# Designing a nanobody against an acidic helical target

The target is a phosphopantetheine-binding protein from Eubacteriales Family XIII. Incertae Sedis, possibly one domain of it. Proteins of this kind typically carry a phosphopantetheine group on a conserved serine.

Target sequence: MDKYEQIARTVLEDACETDEIFEDYDMDLLDTGYLDSFALLEIIVSVEEAMGIKVKPTDINKEDIRTVNNFIRFLKKEGGGIADKLYL

The binder is a nanobody, a single antibody domain whose loops CDR1, CDR2 and CDR3 do much of the gripping. Residues are numbered sequentially along each chain.

Starting design: QVQLVESGGGLVQPGGSLRLSCAASGFTIYDYRMYWVRQAPGKGPEWLSHMRSRSNTTKYTDSVKGRFTISRDNAKNTLYLQMNSLKPDDTAVYYCVARRTGRGASPYWGQGTQVTVSS

In silico complex, binder last:
């Protein structure tokens, strides 16, 4: 399991308080009610802790947390910038 | 009827301590994911801490970790936030929030309690 999938599973299991969301990585977590836009507040903090980065509110939106796959894609995008910041 | 009522806010000097309470009625707080959120003047809401439903598992944002402690008294159906080593930057309205996990649940918010840290 790649590291971004591991981080995504840890963050989303905590926020949703269940692992049943991993039975379908394309399930709509917002329409089902496992998450809402309020959850973005805590998810930003969890991502910053897990990845050691800063996430601006404009860098994430509710579509990024709509599915497990969307969230993994978001983490990979943010993780792609970490190596550059480490050299500065 | 569902209600969350925060109390314990007030004026305190830097370095001081306050304990906030959030009394819940109409539901059992043990069954809900419980949060503390604050909003300073002219800023968006800031998530501070939560306690996982049906668990003692807690989490904190970095700015309060080590200074603030969330706790729950199930017998009193009350959530607490112990705030130590207060700083002027902690000045805000503090809200208790309850979210039921699962389908379709909107979070419940308290009215908020003002905390002012100033000499």
């Amino acid at each position: 399991m790649d590291k971004y999938e591991q981080i995504a599973r840890t963050v989303l299991e905590d926020a949703c308080e269940t692992d049943e969301i991993f039975e379908d990585y394309d399930m709509d977590l917002l329409d089902t009610g496992y998450l809402d836009s309020f959850a973005l507040l805590e998810i930003i903090v969890s991502v910053e802790e897990a990845m050691g980065i800063k996430v601006k509110p404009t860098d994430i939106n509710k579509e990024d947390i709509r599915t497990v796959n969307n969230f993994i894609r978001f983490l990979k995008k943010e993780g792609g910038g970490i190596a550059d910041k480490l050299y500065l | 009827q569902v209600q969350l009522v925060e109390s314990g806010g007030g004026l305190v000097q830097p370095g001081g301590s306050l304990r906030l309470s959030c009394a819940a009625s109409g539901f059992t707080i043990y069954d809900y994911r419980m949060y503390w959120v604050r909003q300073a003047p002219g800023k968006g809401p800031e998530w501070l801490s939560h306690m996982r439903s049906r668990s003692n598992t807690t989490k904190y944002t970095d700015s309060v970790k080590g200074r603030f402690t969330i706790s729950r008294d199930n017998a009193k159906n009350t959530l607490y936030l112990q705030m130590n080593s207060l700083k002027p930057d902690d000045t805000a309205v503090y809200y208790c929030v309850a979210r039921r996990t699962g389908r379709g649940a909107s979070p419940y918010w308290g009215q908020g309690t003002q905390v002012t840290v100033s000499s």

Everything here, structures and outcomes alike, is computed by a model that judges predicted interfaces; nothing was measured.

The starting design sits on a strongly acidic face of the target. From CDR1, binder R33 forms salt bridges with target D14, E17 and E42. From CDR2, R52 pairs with target E13 and D14, S53 hydrogen-bonds to E17, and K59 reaches S46 and E49. Binder Y35, V37, V97 and W109 rest on target F38, an oily spot amid the charge. In CDR3, R99 hydrogen-bonds to the backbone of target A15 and Y34.

Each variant below is built on the best design so far, the parent. A variant predicted to do better becomes the next parent; otherwise its swaps are dropped.

## S53->F + G104->L + A105->Y

Consequence of S53->F + G104->L + A105->Y: severely weakened binding, by prediction. The parent stays. Its S53, in CDR2, hydrogen-bonds to target E17 through both backbone and side chain. In CDR3, G104 only grazes target T32 and G33, and A105 has no lasting contact. The variant's pose is too uncertain to read new contacts. One possible reason is bulk: all three replacements are much larger than the residues they displace.

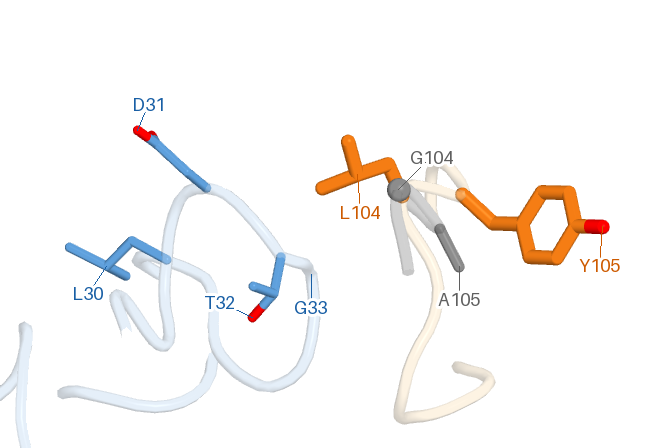
G104->L and A105->Y near target residues L30, D31, T32 and G33, with old side chains in gray, new ones in orange and the target's residues in blue. Only one of the repeated predictions is pictured each time, with dashes for its possible hydrogen bonds; the text goes by what most predictions agree on, which may be fewer bonds.

## S53->Y + V97->W + P107->N

The complex between the target and the S53->Y + V97->W + P107->N variant is predicted to bind far less tightly than the parent, which is kept. In the parent, S53 bonds to target E17, V97 in CDR3 packs against target F38, and P107 lightly brushes D36. The model cannot settle on a pose for the variant, so the fate of these contacts is unknown. Large aromatic rings replacing small S53 and V97 may crowd the interface.

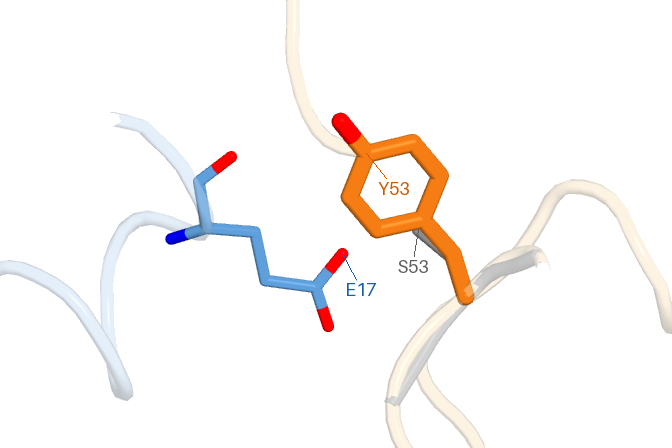
S53->Y near target residue E17, with the variant laid onto the earlier design's pose.

## S53->R + V97->P

With the parent as baseline, S53->R + V97->P is expected to lower affinity for the target by a wide margin, and neither swap is kept. On charge alone, arginine at position 53 looks attractive beside target E17. But it is far bigger than the serine already hydrogen-bonded there, and size may matter more. V97->P also alters the residue resting on target F38. With no trustworthy pose, the two effects can't be separated.

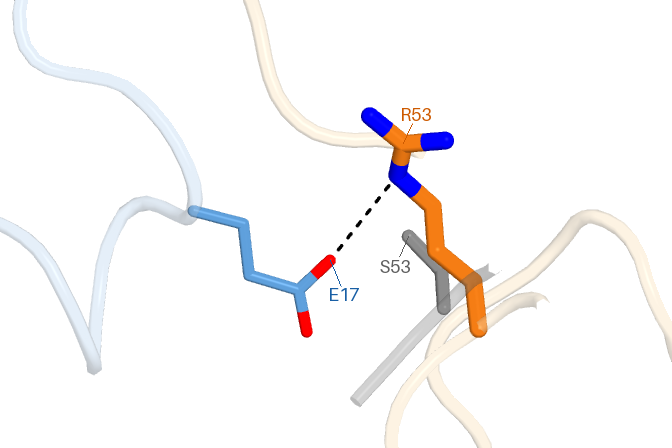
S53->R near target residue E17.

## R52->K + S53->R + T101->Q

R52->K + S53->R + T101->Q likely disfavors complex formation, and strongly; the parent remains. Its R52 forms salt bridges with target E13 and D14 while lying against E17, which T101 in CDR3 also touches. Lysine keeps the positive charge at 52, so charge loss is not an obvious explanation. Crowding by the long arginine at 53 is a plausible one, but the predicted placement is too unsure to test it.

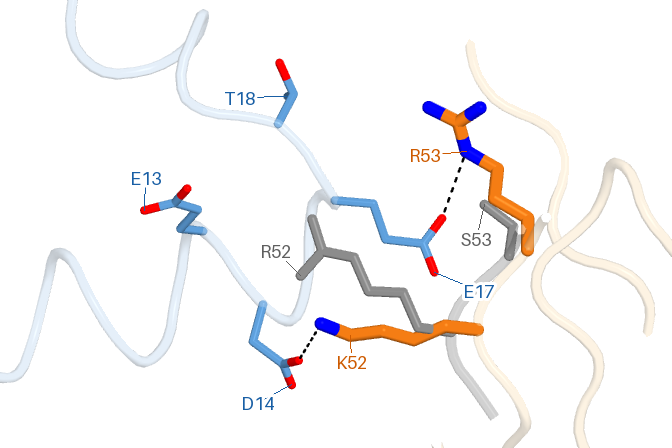
R52->K and S53->R near target residues E13, D14, E17 and T18.

## R52->V + A105->S

The R52->V + A105->S variant, modelled in complex with the target, is seemingly a stronger binder, and both swaps carry forward. V52 gives up the arginine's salt bridges and only skims target D14 and E17. S105, where alanine had no lasting contact, now hydrogen-bonds to the backbone of target G33 through both its own backbone and its side chain. Nearby, P107 comes to rest on target D36. The new polar contacts may outweigh the lost charge pairs, though the swaps were never scored apart.

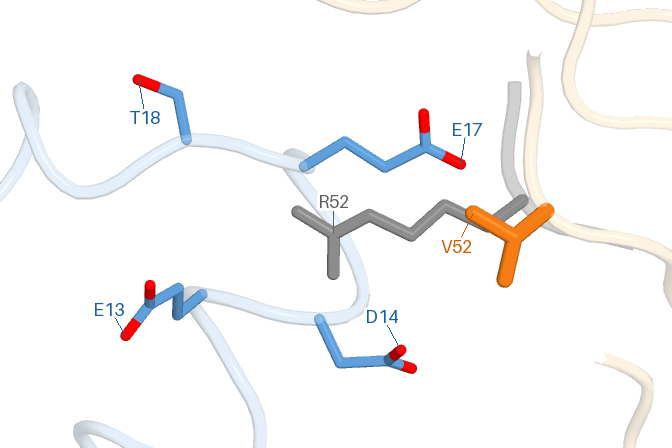
R52->V near target residues E13, D14, E17 and T18.

## Y30->R + R33->K

With Y30->R + R33->K, the binder held the target far less firmly in the model, so the parent is unchanged. In CDR1, Y30 makes no steady contact, while R33 pairs with target D14, E17 and E42 and hydrogen-bonds to the backbone of D14. Both new residues are positively charged, which should suit this acidic surface. The contacts therefore don't explain the drop, and the variant has no dependable pose to consult.

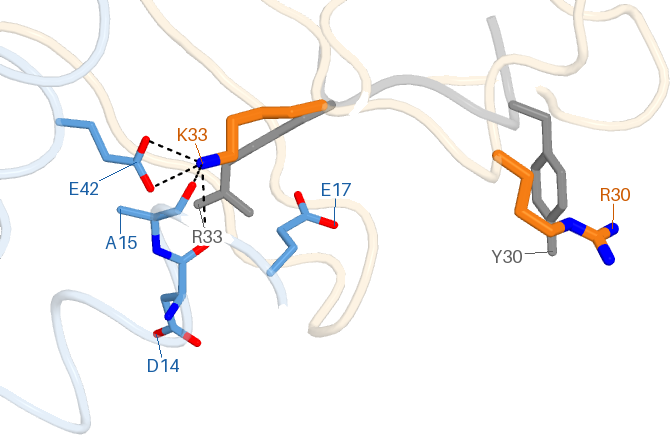
Y30->R and R33->K near target residues D14, A15, E17 and E42.

## H50->R + R99->I + P107->H

Consequence of H50->R + R99->I + P107->H: much weaker predicted binding, and no change of parent. H50, in CDR2, sits lightly near target D14 and E42, and P107 lies on D36. R99 hydrogen-bonds to the backbone of target A15 through its side chain. Isoleucine has no polar side-chain group, so it cannot replace that bond. This is a likely part of the loss, though the model gives no firm pose and three swaps changed together.

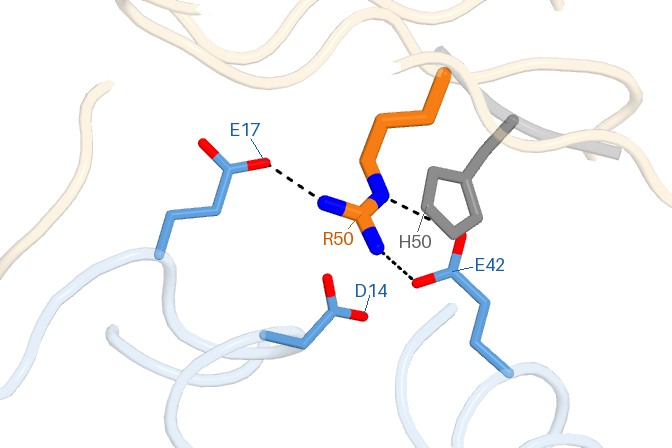
H50->R near target residues D14, E17 and E42.

## Y35->F + R99->E + G102->Y

The complex between the target and the Y35->F + R99->E + G102->Y variant is predicted to bind far less tightly than the parent, which stays in place. Y35, in CDR1, packs on target F38 and E42 and hydrogen-bonds to E42; phenylalanine keeps the ring but lacks the hydroxyl. R99->E puts a negative charge on a binder facing an acidic target, so repulsion is a reasonable suspect. G102, a light neighbor of C16, G33 and Y34, also becomes bulky. No reliable pose shows which matters most.

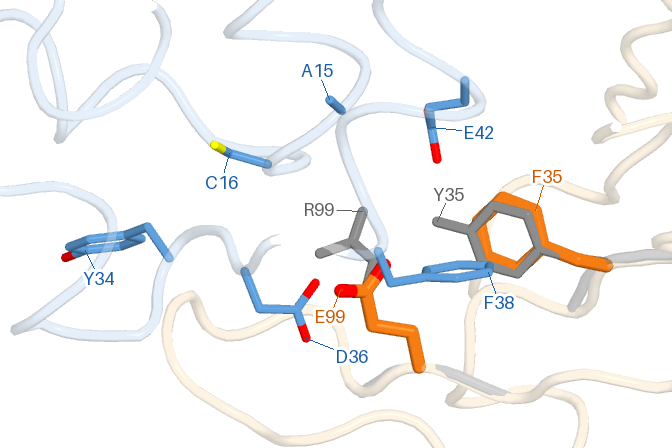
Y35->F and R99->E near target residues including A15, D36, F38 and E42, with the variant laid onto the earlier design's pose.

## K59->Q + R99->G

With the parent as baseline, K59->Q + R99->G is expected to lower affinity for the target greatly, so both swaps are dropped. K59, in CDR2, forms a salt bridge with target E49 and a hydrogen bond to S46. Glutamine is polar but uncharged, and glycine at 99 has no side chain to reach the backbone of A15. Losing two positive charges probably hurts here, although the variant's pose remains unresolved.

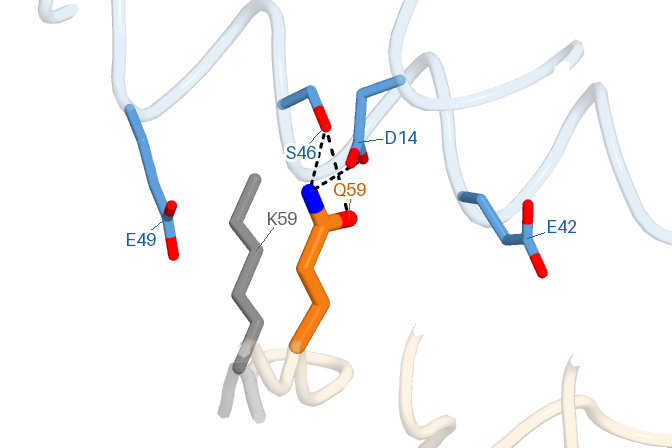
K59->Q near target residues D14, E42, S46 and E49.

## S53->R + R103->L

S53->R + R103->L likely disfavors complex formation by a large degree, and the parent holds. S53 is still bonded to target E17, while R103 in CDR3 lies against target T32 and Y34. Leucine could in principle pack there too, so the swap at 103 is not clearly to blame. The larger side chain at 53 may be harder to accommodate, but the model offers no pose secure enough to confirm it.

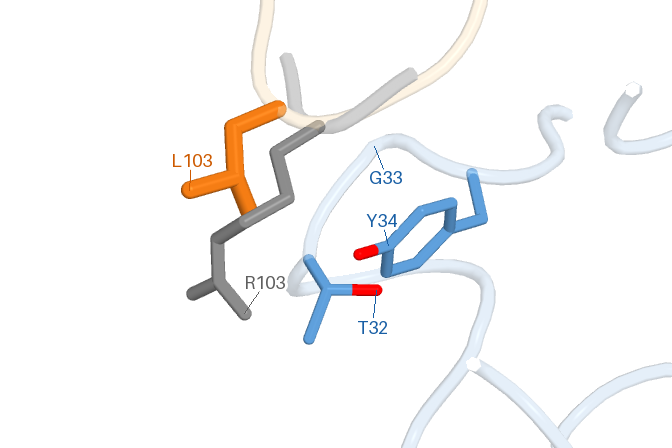
R103->L near target residues T32, G33 and Y34.

## G102->S + S105->A + S106->Q

The G102->S + S105->A + S106->Q variant, modelled in complex with the target, is seemingly a far weaker binder, and the parent continues. This time the contacts can be read. A105 loses both hydrogen bonds to the backbone of target G33 and merely grazes it. S102 does no more than that, Q106 loses a faint touch on D36, and R103 no longer packs on Y34. The missing hydrogen bonds at 105 are a likely contributor, but the swaps came as a set.

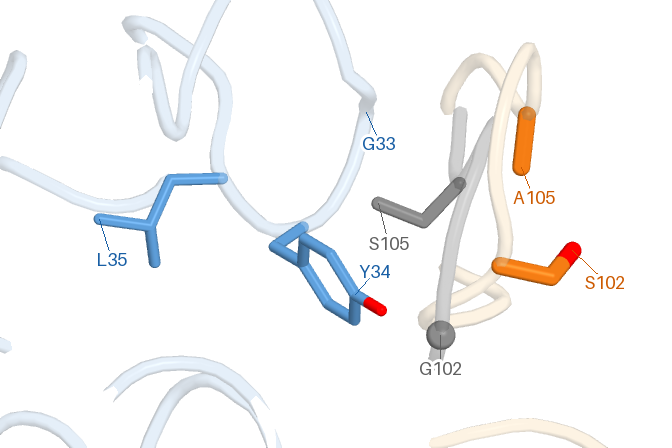
G102->S and S105->A near target residues G33, Y34 and L35.

## R33->K + V52->R + R103->P

With R33->K + V52->R + R103->P, the binder held the target more firmly in the model, and all three swaps carry forward. K33 keeps its hydrogen bond to the backbone of target D14, its packing on E17 and its salt bridge with E42, but gives up the charge pairs with D14 and E17. R52, the starting residue restored, now pairs with E13, D14 and E17. P103 still rests on Y34 but leaves T32, and P107 leaves D36. The renewed positive charge at 52 plausibly helps, though no variant isolates it.

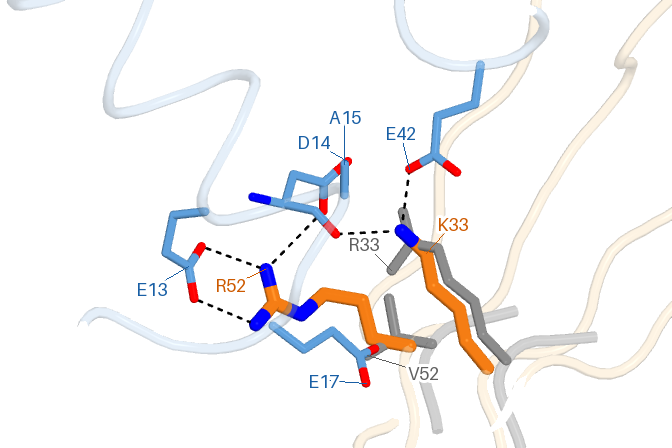
R33->K and V52->R near target residues E13, D14, A15, E17 and E42.

## V97->M + P103->K + G104->W

Consequence of V97->M + P103->K + G104->W: greatly weakened binding, by prediction, so the parent stands. The contacts look better than that. M97 still packs on target F38 and K103 on Y34. W104 keeps G104's backbone bond to T32 and adds packing on D31 and T32. R99 gains a salt bridge with D36, and only P107's packing on F38 disappears. These contacts don't explain the result, a reminder that more of them need not mean a better score.

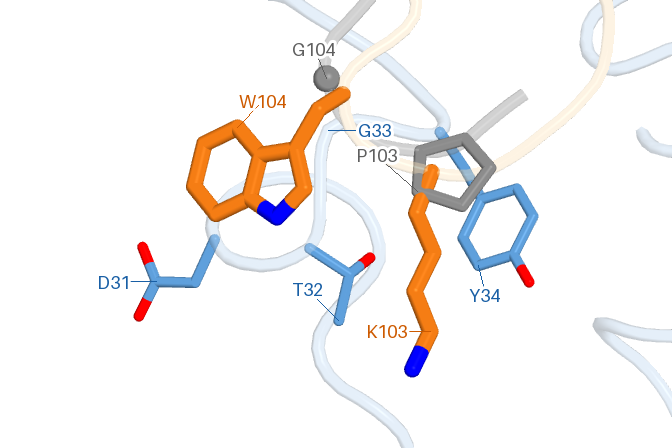
P103->K and G104->W near target residues D31, T32, G33 and Y34.

## S106->Y + P107->V

The complex between the target and the S106->Y + P107->V variant is predicted to bind more tightly than the parent, and both swaps carry forward. Y106 has no steady contact of its own, while V107 still packs on target F38, a natural match between oily side chains. Other gains appear nearby: R99 forms a salt bridge with D36, S105 hydrogen-bonds to D36, and G104 adds a backbone bond to G33. The improvement may come through these neighbors, but the pair cannot be split.

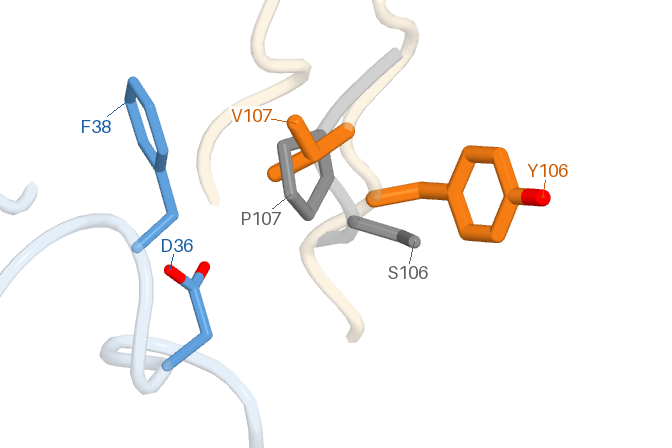
S106->Y and P107->V near target residues D36 and F38.

## Y35->R + S53->I + R99->L

With the parent as baseline, Y35->R + S53->I + R99->L is expected to lower affinity for the target substantially, and the parent is retained. R35 forms salt bridges with target D36 and E42 and still packs on F38. I53 keeps the backbone bond to E17 but not the side-chain one. L99 gives up the most: the bonds to the backbone of A15 and Y34, the salt bridge with D36 and the packing on F38. Replacing a charged side chain with an oily one there probably costs more than R35 brings.

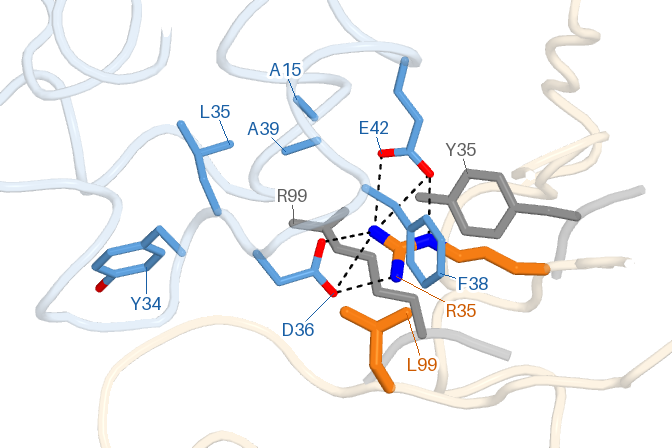
Y35->R and R99->L near target residues including A15, Y34, D36, F38 and E42.

## R99->Q + T101->Y

R99->Q + T101->Y likely disfavors complex formation, again strongly, so neither swap is adopted. Glutamine can hydrogen-bond but has no charge for the salt bridge with target D36. T101, which packs on and hydrogen-bonds to target E17, becomes a much larger tyrosine. Lost charge at 99 is a sensible partial explanation, but the variant's pose is too vague to weigh it against the added bulk.

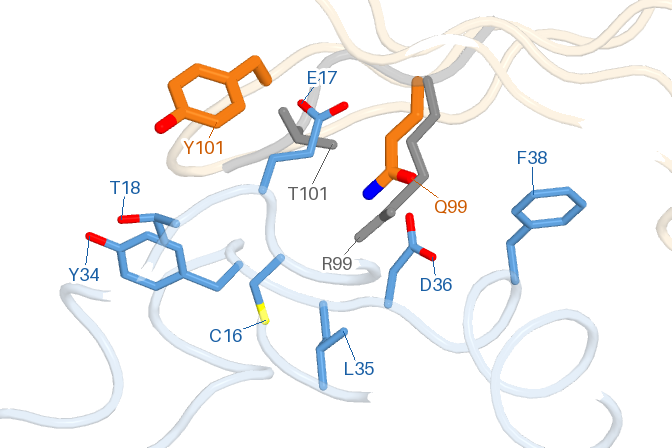
R99->Q and T101->Y near target residues including E17, Y34, D36 and F38.

## H50->K + K59->Y + R99->Y

The H50->K + K59->Y + R99->Y variant, modelled in complex with the target, is seemingly a much weaker binder, and the parent is kept. H50 now hydrogen-bonds to target D14, K59 holds S46 and E49, and R99 holds D36 and the backbone of A15 and Y34. Tyrosine is neutral, so the swaps at 59 and 99 remove two charges that face acidic residues. That fits the drop, though no clear pose emerges.

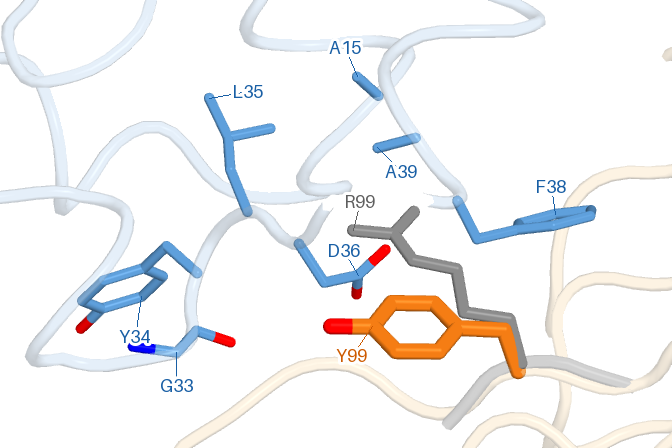
R99->Y near target residues including A15, Y34, D36 and F38, with the variant laid onto the earlier design's pose.

## The best design

The overall best is the S106->Y + P107->V variant. Relative to the start it carries R33->K, R103->P, A105->S, S106->Y and P107->V, with R52 back in place. It is predicted to bind far better than the starting design.

Final design: QVQLVESGGGLVQPGGSLRLSCAASGFTIYDYKMYWVRQAPGKGPEWLSHMRSRSNTTKYTDSVKGRFTISRDNAKNTLYLQMNSLKPDDTAVYYCVARRTGPGSYVYWGQGTQVTVSS

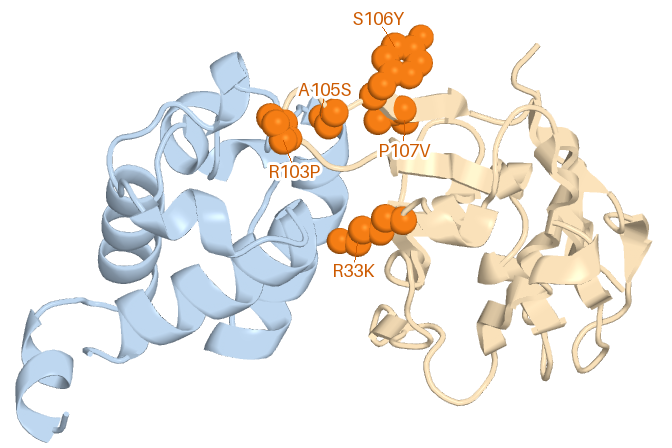
The whole final complex, with the target in pale blue, the binder in pale orange and the side chains that differ from the start as orange spheres.

## What this target wants from a binder

The predictions favor positive charge facing the target's acids. Position 99 is the most consistent case: arginine reaches D36 and the backbone of A15 and Y34, and variants with I, E, G, Q, L or Y there all fare far worse, though always alongside other swaps. K59, facing E49 and S46, looks similar on thinner evidence. Position 33 accepts arginine or lysine. Arginine suits 52, yet valine appears in one improved variant, so it helps without being strictly required.

Position 53 favors a small polar residue. Serine bonds to E17, and every variant with F, Y, R or I there drops sharply, again in company. Serine also looks right at 105, beside G33 and D36.

Around F38, the predictions favor keeping V97 and Y35, with valine at 107. Nearby V37 and W109, along with P45 and W47 over L41, complete the oily contacts but were never varied.

What to avoid: bulk at 53, loss of charge at 99 or 59, and negative charge facing this surface. Glycine is the safer choice at 102 and 104, where larger residues appear only in losing variants. Since swaps were tested in groups, these are leanings rather than rules, and single swaps would be the way to sharpen them.